# Designing a nanobody against a YdhG-like protein

The target is a YdhG-like domain-containing protein from Sphingobacteriaceae.

Target sequence: MPAKNIDEYISGFPADIQRRLQEVRTAIKQAVPEAEEAIKYAIPTFVLNGNIVSFAAYKNHIGVYPVPKGDEKFERAIASFKAEKSTAQFRHNMPIPLQMISELTRLRVKEMSEEAAVKKIK

Starting nanobody, numbered sequentially along the chain: EVQLVESGGGLVQPGGSLRLSCVGSGRLFESFPMGWYRQAPGQEPEFLARIYIGDILEYADSVKGRFTISRDLAKSTVYLQMDYLKPEDTAVYYCNAIDIESWKEAWGQGTQVTVSS

Predicted complex (target, then binder):
């Protein structure tokens, strides 16, 4: 059964993976303190006027979705982590670039705010 | 961009079994939750089962214990094993995939399952 909240989701993993998941969660929360926590399709999801970012643990990495478009500096920094269509993958045996996850999250909020502004004009 | 094709439906007697397959054209099924729904004529669509990232499983109460969802990522395929079939299981069965990166759903065209003597 899918977890009901992010605490329950994280509690289902080995201790070292739990710590890494908490670091990712904290980086997102610190970047956008007003976002709410949820579980969407069985994975942790942060919500602020829609789904901002989700993250999940896999066997060998943590995935963070979706990766927004950013400036040249951001694109260069995240390039080695990108996979699939719009996923960033952070291997369990490597340090997690928490500042990059925070920046990713802020970019997502900016992207969604621009989309919401277009909707209101209608 | 993900296309889904169901197969394995057909006519089966009550108490019988069928295994449905759903093949996806996309490469990245590990990250996509995949599931099965059914719809009988004149009825609302019914959720049956889903497999999530990390092989977390969810079943509707109506099929728990009789239906089993599984997947083979190497073949980009999701399965629904249906045992102890009843006439009320007669429906068109659809698989679906959720692109977690965009939260868009992809649906197959469906496969007919008929349980009748």
């Amino acid at each position: 059964m899918p977890a009901k909240n992010i605490d329950e989701y994280i509690s289902g993993f080995p201790a070292d993976i739990q710590r890494r998941l908490q670091e990712v969660r904290t980086a997102i929360k610190q970047a956008v303190p007003e976002a709410e926590e949820a579980i969407k399709y069985a994975i942790p999801t942060f919500v602020l006027n829609g789904n901002i970012v989700s993250f999940a643990a896999y066997k060998n990495h943590i995935g963070v979705y979706p990766v927004p478009k950013g400036d040249e500096k951001f694109e260069r920094a995240i390039a080695s982590f990108k996979a699939e269509k719009s996923t960033a993958q952070f291997r369990h045996n490597m340090p997690i670039p928490l500042q990059m996850i925070s920046e990713l999250t802020r970019l997502r909020v900016k992207e969604m705010s621009e989309e919401a502004a277009v909707k209101k004009i209608k | 961009e993900v296309q889904l094709v169901e197969s394995g439906g057909g006519l089966v007697q009550p108490g019988g079994s069928l295994r449905l397959s759903c093949v996806g054209s996309g490469r990245l099924f590990e990250s996509f939750p995949m599931g099965w729904y059914r719809q009988a004529p004149g009825q609302e669509p019914e959720f049956l089962a889903r497999i999530y990232i990390g092989d977390i499983l969810e079943y509707a109460d109506s099929v728990k214990g009789r239906f089993t969802i599984s997947r083979d990522l190497a073949k980009s395929t999701v399965y629904l094993q249906m045992d102890y079939l009843k006439p009320e299981d007669t429906a068109v069965y659809y698989c679906n995939a959720i692109d977690i990166e965009s939260w868009k759903e992809a649906w197959g065209q469906g496969t007919q399952v008929t349980v009748s003597s």

Every structure and outcome here is a model's prediction, and none is a laboratory measurement.

## The three binding loops

What is the binding verdict on E30L, P33G, L57N and I98P together?

Result: Unfavorable, with far weaker binding predicted. In the starting binder, Glu30 rests against target Tyr58, Pro33 and Ile98 meet target Tyr41, and Leu57 forms a backbone hydrogen bond with target Met1. The variant cannot be placed reliably. Removing one proline and adding another may distort the loops, but no substitution can be singled out.

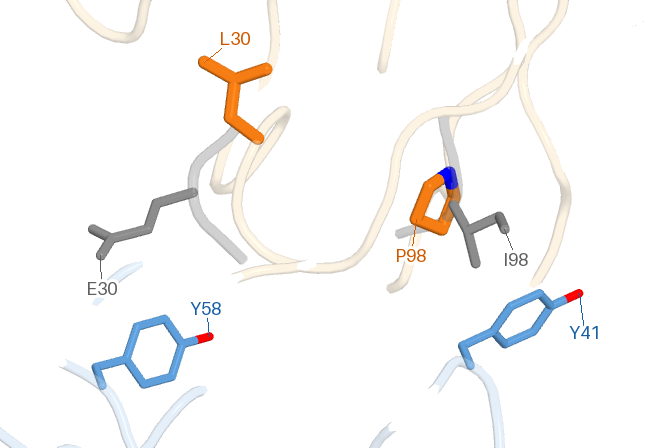
I98P and E30L overlaid on the earlier pose near target Tyr41 and Tyr58, with old side chains gray, new ones orange and target residues blue. Each close-up shows one of several predicted models, with close polar atoms joined by dashes; the text follows the consensus of the predictions, so the two can differ.

How do L28S, E30M, S31L and D99S change predicted affinity?

Result: They probably lower it. Binder Leu28 has no consistent contact to lose, but Glu30 touches target Tyr58, Ser31 hydrogen-bonds to target Glu84, and Asp99 forms a salt bridge with target Lys85. Leucine and serine cannot reproduce those last two interactions, which may matter, though the variant's placement is uncertain.

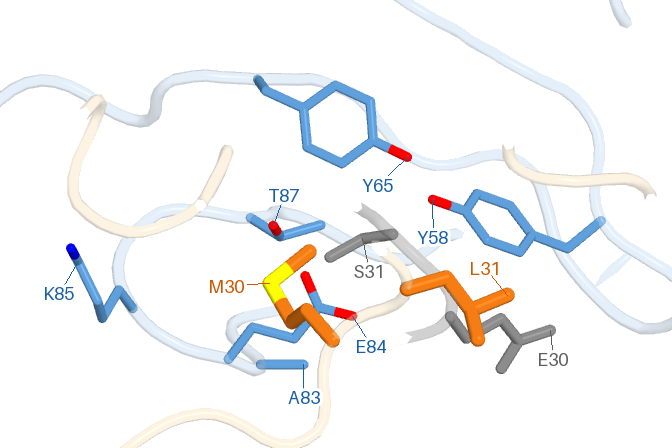
S31L and E30M overlaid on the earlier pose near target Tyr58, Glu84 and Lys85.

Is a variant with P33Y, L57Y, I100P and E101L predicted to bind more weakly or more strongly than the best design so far?

Result: Much more weakly, most likely. Besides changing the binder's contacts with target Tyr41 and Met1, it replaces two CDR3 residues: Ile100, which lies against target Ile43 and Tyr65, and Glu101, which hydrogen-bonds to target Ser86 and Thr87. No dependable arrangement emerges, so the cause stays open.

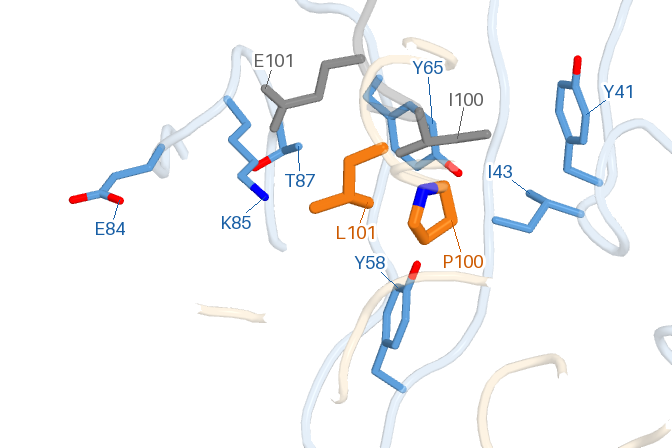
E101L and I100P near target Ile43, Tyr65, Lys85 and Thr87.

## CDR3 at target Tyr41 and Lys85

Does binding go up, down or stay flat after E105D?

Result: Down, by prediction. Binder Glu105 only grazes target Tyr41, yet with the shorter aspartate the model cannot settle on a complex. The charge is unchanged, so reach or loop shape may matter, but so faint a contact explains little.

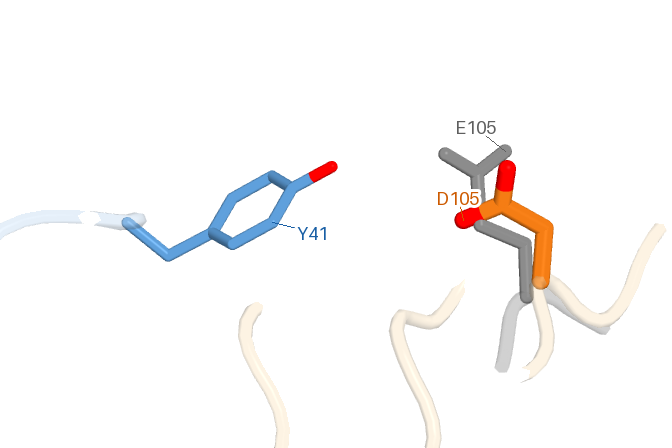
E105D overlaid on the earlier pose beside target Tyr41.

Would I98V compromise the binder's hold?

Result: Unlikely; the predicted hold tightens. Valine keeps the hydrophobic contact with target Tyr41 using one less carbon, and binder Arg50 now reaches that ring too. Binder Ser31 loses its hydrogen bond to target Glu84, while binder Glu101 no longer sits close to that like charge. The smaller side chain may let the interface settle more comfortably. I98V is carried forward.

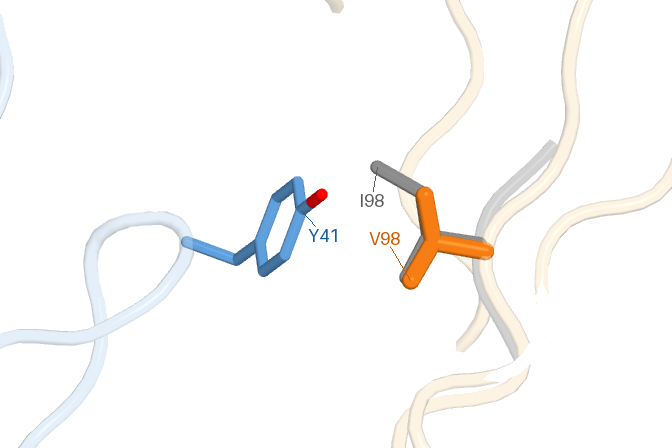
I98V beside target Tyr41.

With E101S, would the binder be expected to hold on more firmly?

Result: No, about as firmly as before, the model suggests. Binder Glu101 hydrogen-bonds to target Ser86 and Thr87, whereas serine bonds to the backbone of target Lys85. One polar attachment seems able to replace the other. The best design so far keeps Glu101.

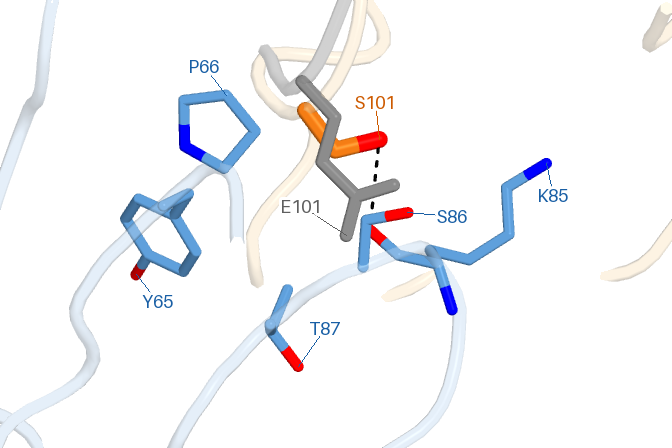
E101S near target Lys85, Ser86 and Thr87.

## CDR1 and CDR2 at target Tyr58 and Glu84

What is the verdict on E30F?

Result: Unfavorable, with weaker binding expected. Binder Glu30 lies against target Tyr58, and a second ring might seem a natural partner. Yet the phenylalanine variant has no trustworthy placement, perhaps because this spot suits a flexible, polar side chain better.

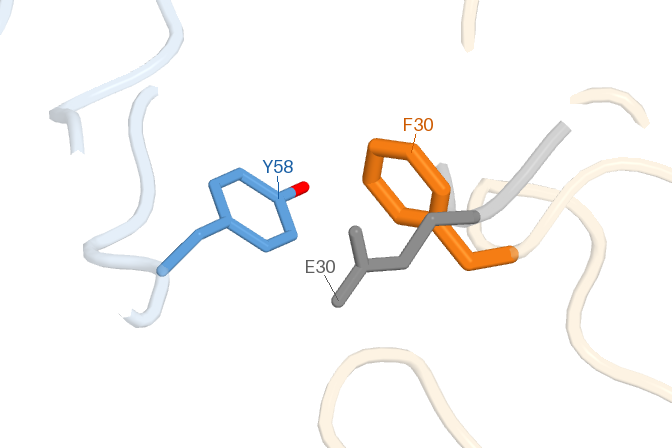
E30F beside target Tyr58.

How does F29D change computed affinity?

Result: It probably leaves it unchanged. Binder Phe29 touches target Glu84, while aspartate forms a salt bridge with target Lys85, which binder Ser31 and Phe32 also now reach. Meanwhile, binder Glu101 loses its bonds to the backbone of target Ser86 and Thr87. Gains and losses appear to cancel, and Phe29 stays.

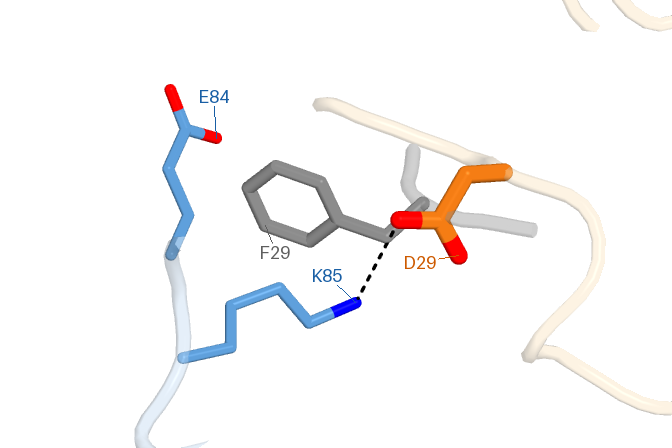
F29D near target Glu84 and Lys85.

Is the I53M variant expected to bind more weakly or more strongly?

Result: More weakly, most likely. Binder Ile53 meets target Ile43 and Tyr58, and the longer methionine adds Ala56 and Ala57. However, binder Glu101 again approaches the like charge of target Glu84 and loses a bond to the Thr87 backbone, while binder Glu105 loses one to target Tyr41. The extra reach may unsettle CDR3.

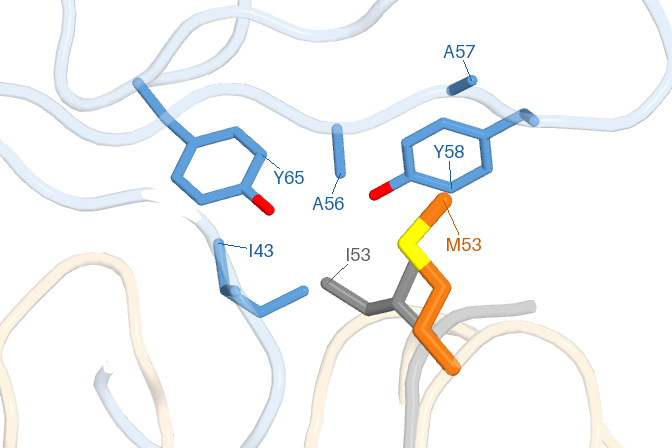
I53M near target Ile43, Ala56, Ala57 and Tyr58.

## The surface around target Tyr41 and Ile43

Is binding up, down or flat after I56F, V98W, E101S and W103L?

Result: Down, in the prediction, and the binder shifts position. Its Phe56 loses the contact isoleucine made with target Pro2, while Trp98 spreads across target Lys40, Tyr41 and Ile43. Binder Leu103 leaves Lys40 and Tyr41 for Ser54 and Pro66, and Ser101 touches only target Lys85. E101S alone is neutral, so suspicion falls on the other substitutions or the combination.

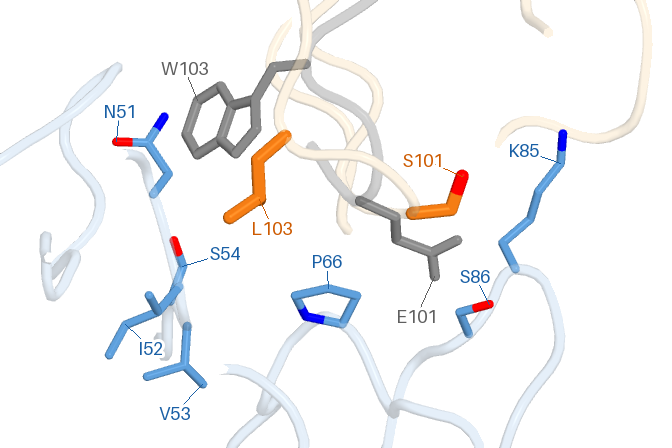
W103L and E101S near target Asn51, Ser54, Pro66 and Lys85.

Would F29S with I100Y compromise the hold?

Result: Unlikely; the modelled hold tightens. Binder Ser29 gives up phenylalanine's contact with target Glu84. Binder Tyr100 keeps isoleucine's contact with target Tyr65, adds Ile43, and hydrogen-bonds to the backbone of Tyr41. A ring tipped with a hydroxyl can serve both a greasy surface and a polar backbone, making it the likelier contributor, though it is not tested alone. Both substitutions are carried forward.

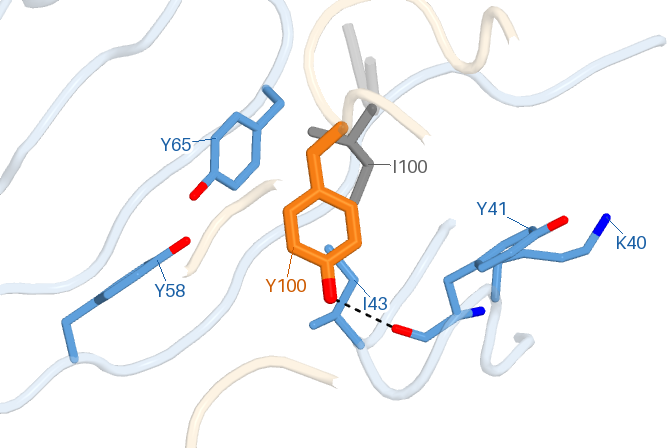
I100Y near target Tyr41, Ile43 and Tyr65.

With R50T and Y52F, would the binder be expected to hold on more firmly?

Result: No, far less firmly, the model predicts. Binder Arg50 leans on target Tyr41, and Tyr52 spans target Pro2, Tyr41 and Ala42. The variant has no reliable binding position. Threonine lacks arginine's reach and phenylalanine lacks the hydroxyl, so either loss could matter.

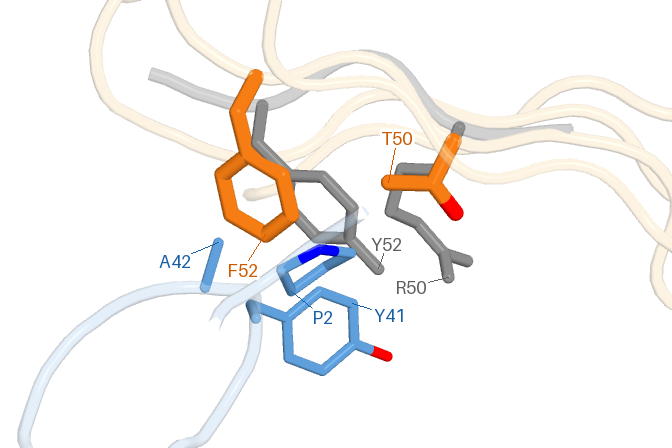
Y52F and R50T overlaid on the earlier pose near target Pro2, Tyr41 and Ala42.

What is the verdict on E30A with Y100H?

Result: Strongly unfavorable, with much weaker binding predicted and no dependable complex. Binder Glu30 only brushes target Tyr58 at this stage, whereas Tyr100 engages target Tyr41, Ile43 and Tyr65. Histidine may be too short and polar for that role, although E30A could share the blame.

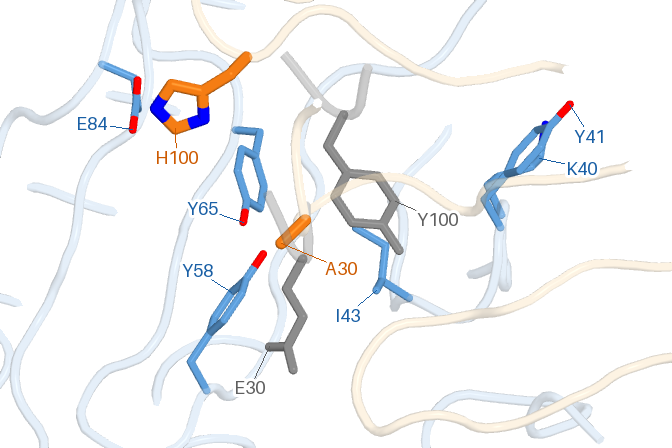
Y100H and E30A overlaid on the earlier pose near target Tyr41, Ile43, Tyr58 and Tyr65.

How do S29D, I53P, E101S and W103M change modelled affinity?

Result: They probably raise it greatly. Binder Asp29, like serine, makes no lasting contact, and Pro53 keeps isoleucine's contact with target Tyr58. Ser101 retains the bond to the target's Lys85 backbone while releasing Ser86 and Thr87. Met103 covers target Tyr41 and Ile43 without tryptophan's contacts to Lys40 and Asn51.

Elsewhere, binder Asp99 gains a salt bridge with target Lys85, and Tyr100 and Glu105 gain contacts with target Tyr41 as Pro33 leaves it. Slimmer side chains may let CDR3 seat better, and proline may steady CDR2, but the credit belongs to the group. All four are carried forward.

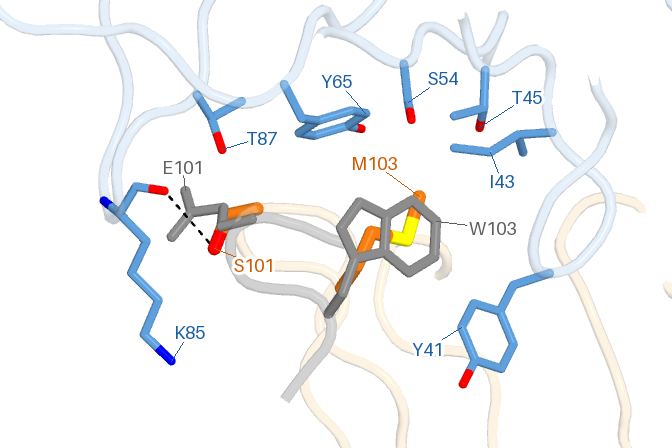
E101S and W103M near target Tyr41, Ile43 and Lys85.

## The loops at target Tyr58, Tyr65 and Lys85

Is a variant with V98I, Y100I, S101A and M103W predicted to bind more weakly or more strongly?

Result: Much more weakly, most likely. Binder Ile98 still meets target Tyr41, but Ile100 cannot make tyrosine's hydrogen bond, and Ala101 loses serine's bond to target Lys85. Trp103 trades target Ile43 for Lys40 and Asn51. CDR2 also loses contacts with target Met1 and Pro2. Stripping both hydroxyls plausibly contributes.

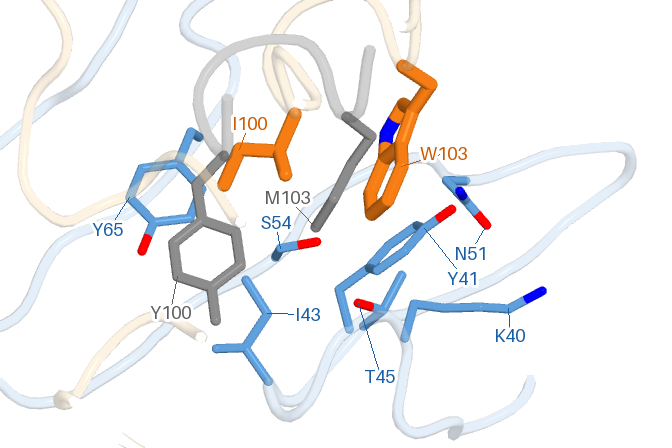
M103W and Y100I near target Lys40, Tyr41, Ile43 and Tyr65.

Is binding up, down or flat after S31D?

Result: Down, as computed. Binder Ser31 skims target Tyr58 and Tyr65, while aspartate presses against Tyr58. Binder Leu57 and Glu58 lose their contacts with target Met1 and Pro2, suggesting that a larger, charged residue here tilts the binder.

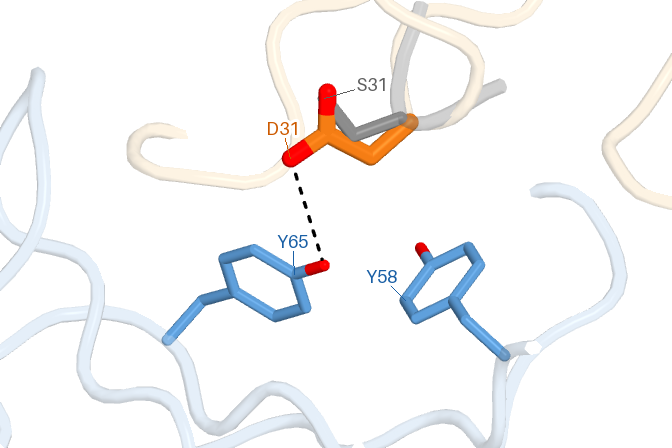
S31D near target Tyr58 and Tyr65.

Would E30M, Y100M, S101L and E105I compromise the hold?

Result: Yes, severely, according to the prediction. Binder Glu30 touches target Tyr58, Tyr100 and Glu105 hydrogen-bond to target Tyr41, and Ser101 bonds to target Lys85. Their hydrophobic replacements cannot supply those side-chain bonds, which may be why no convincing complex appears.

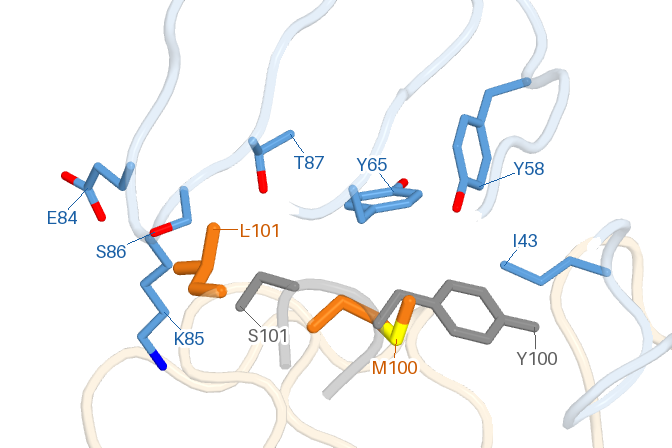
Y100M and S101L overlaid on the earlier pose near target Ile43, Tyr65 and Lys85.

## What the target wants

The best design overall carries F29D, I53P, I98V, I100Y, E101S and W103M. It has a confidently modelled interface and is predicted to bind far better than the start.

Final sequence: EVQLVESGGGLVQPGGSLRLSCVGSGRLDESFPMGWYRQAPGQEPEFLARIYPGDILEYADSVKGRFTISRDLAKSTVYLQMDYLKPEDTAVYYCNAVDYSSMKEAWGQGTQVTVSS

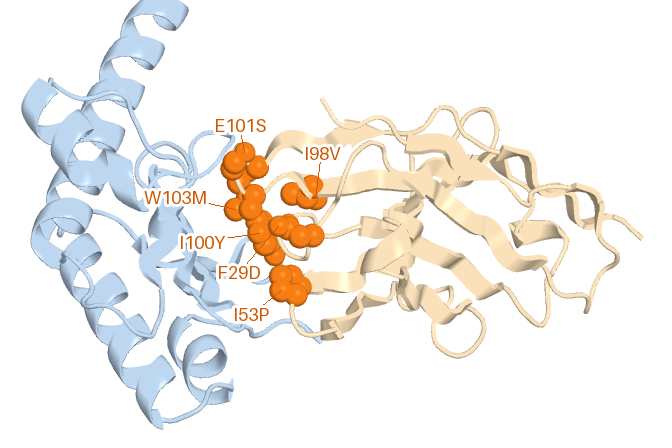
The final complex, with the target pale blue, the binder pale orange and side chains that differ from the start shown as orange spheres.

The predictions favor surrounding target Tyr41 with binder Arg50, Tyr52, a compact Val98, a flexible Met103 and a full-length Glu105. Binder position 100 appears to suit tyrosine, which covers target Ile43 and Tyr65 while bonding to the Tyr41 backbone. Near target Lys85, they favor an acidic Asp99 and a hydrogen-bonding residue at 101. At the edges, binder Glu30 and Pro53 meet target Tyr58, while residues 56 to 58 hold target Met1 and Pro2.

The predictions argue against phenylalanine at binder position 30, aspartate at 31 or 105, methionine at 53, and wholesale replacement of polar CDR3 residues with greasy ones. Preferences drawn from combined substitutions remain tentative.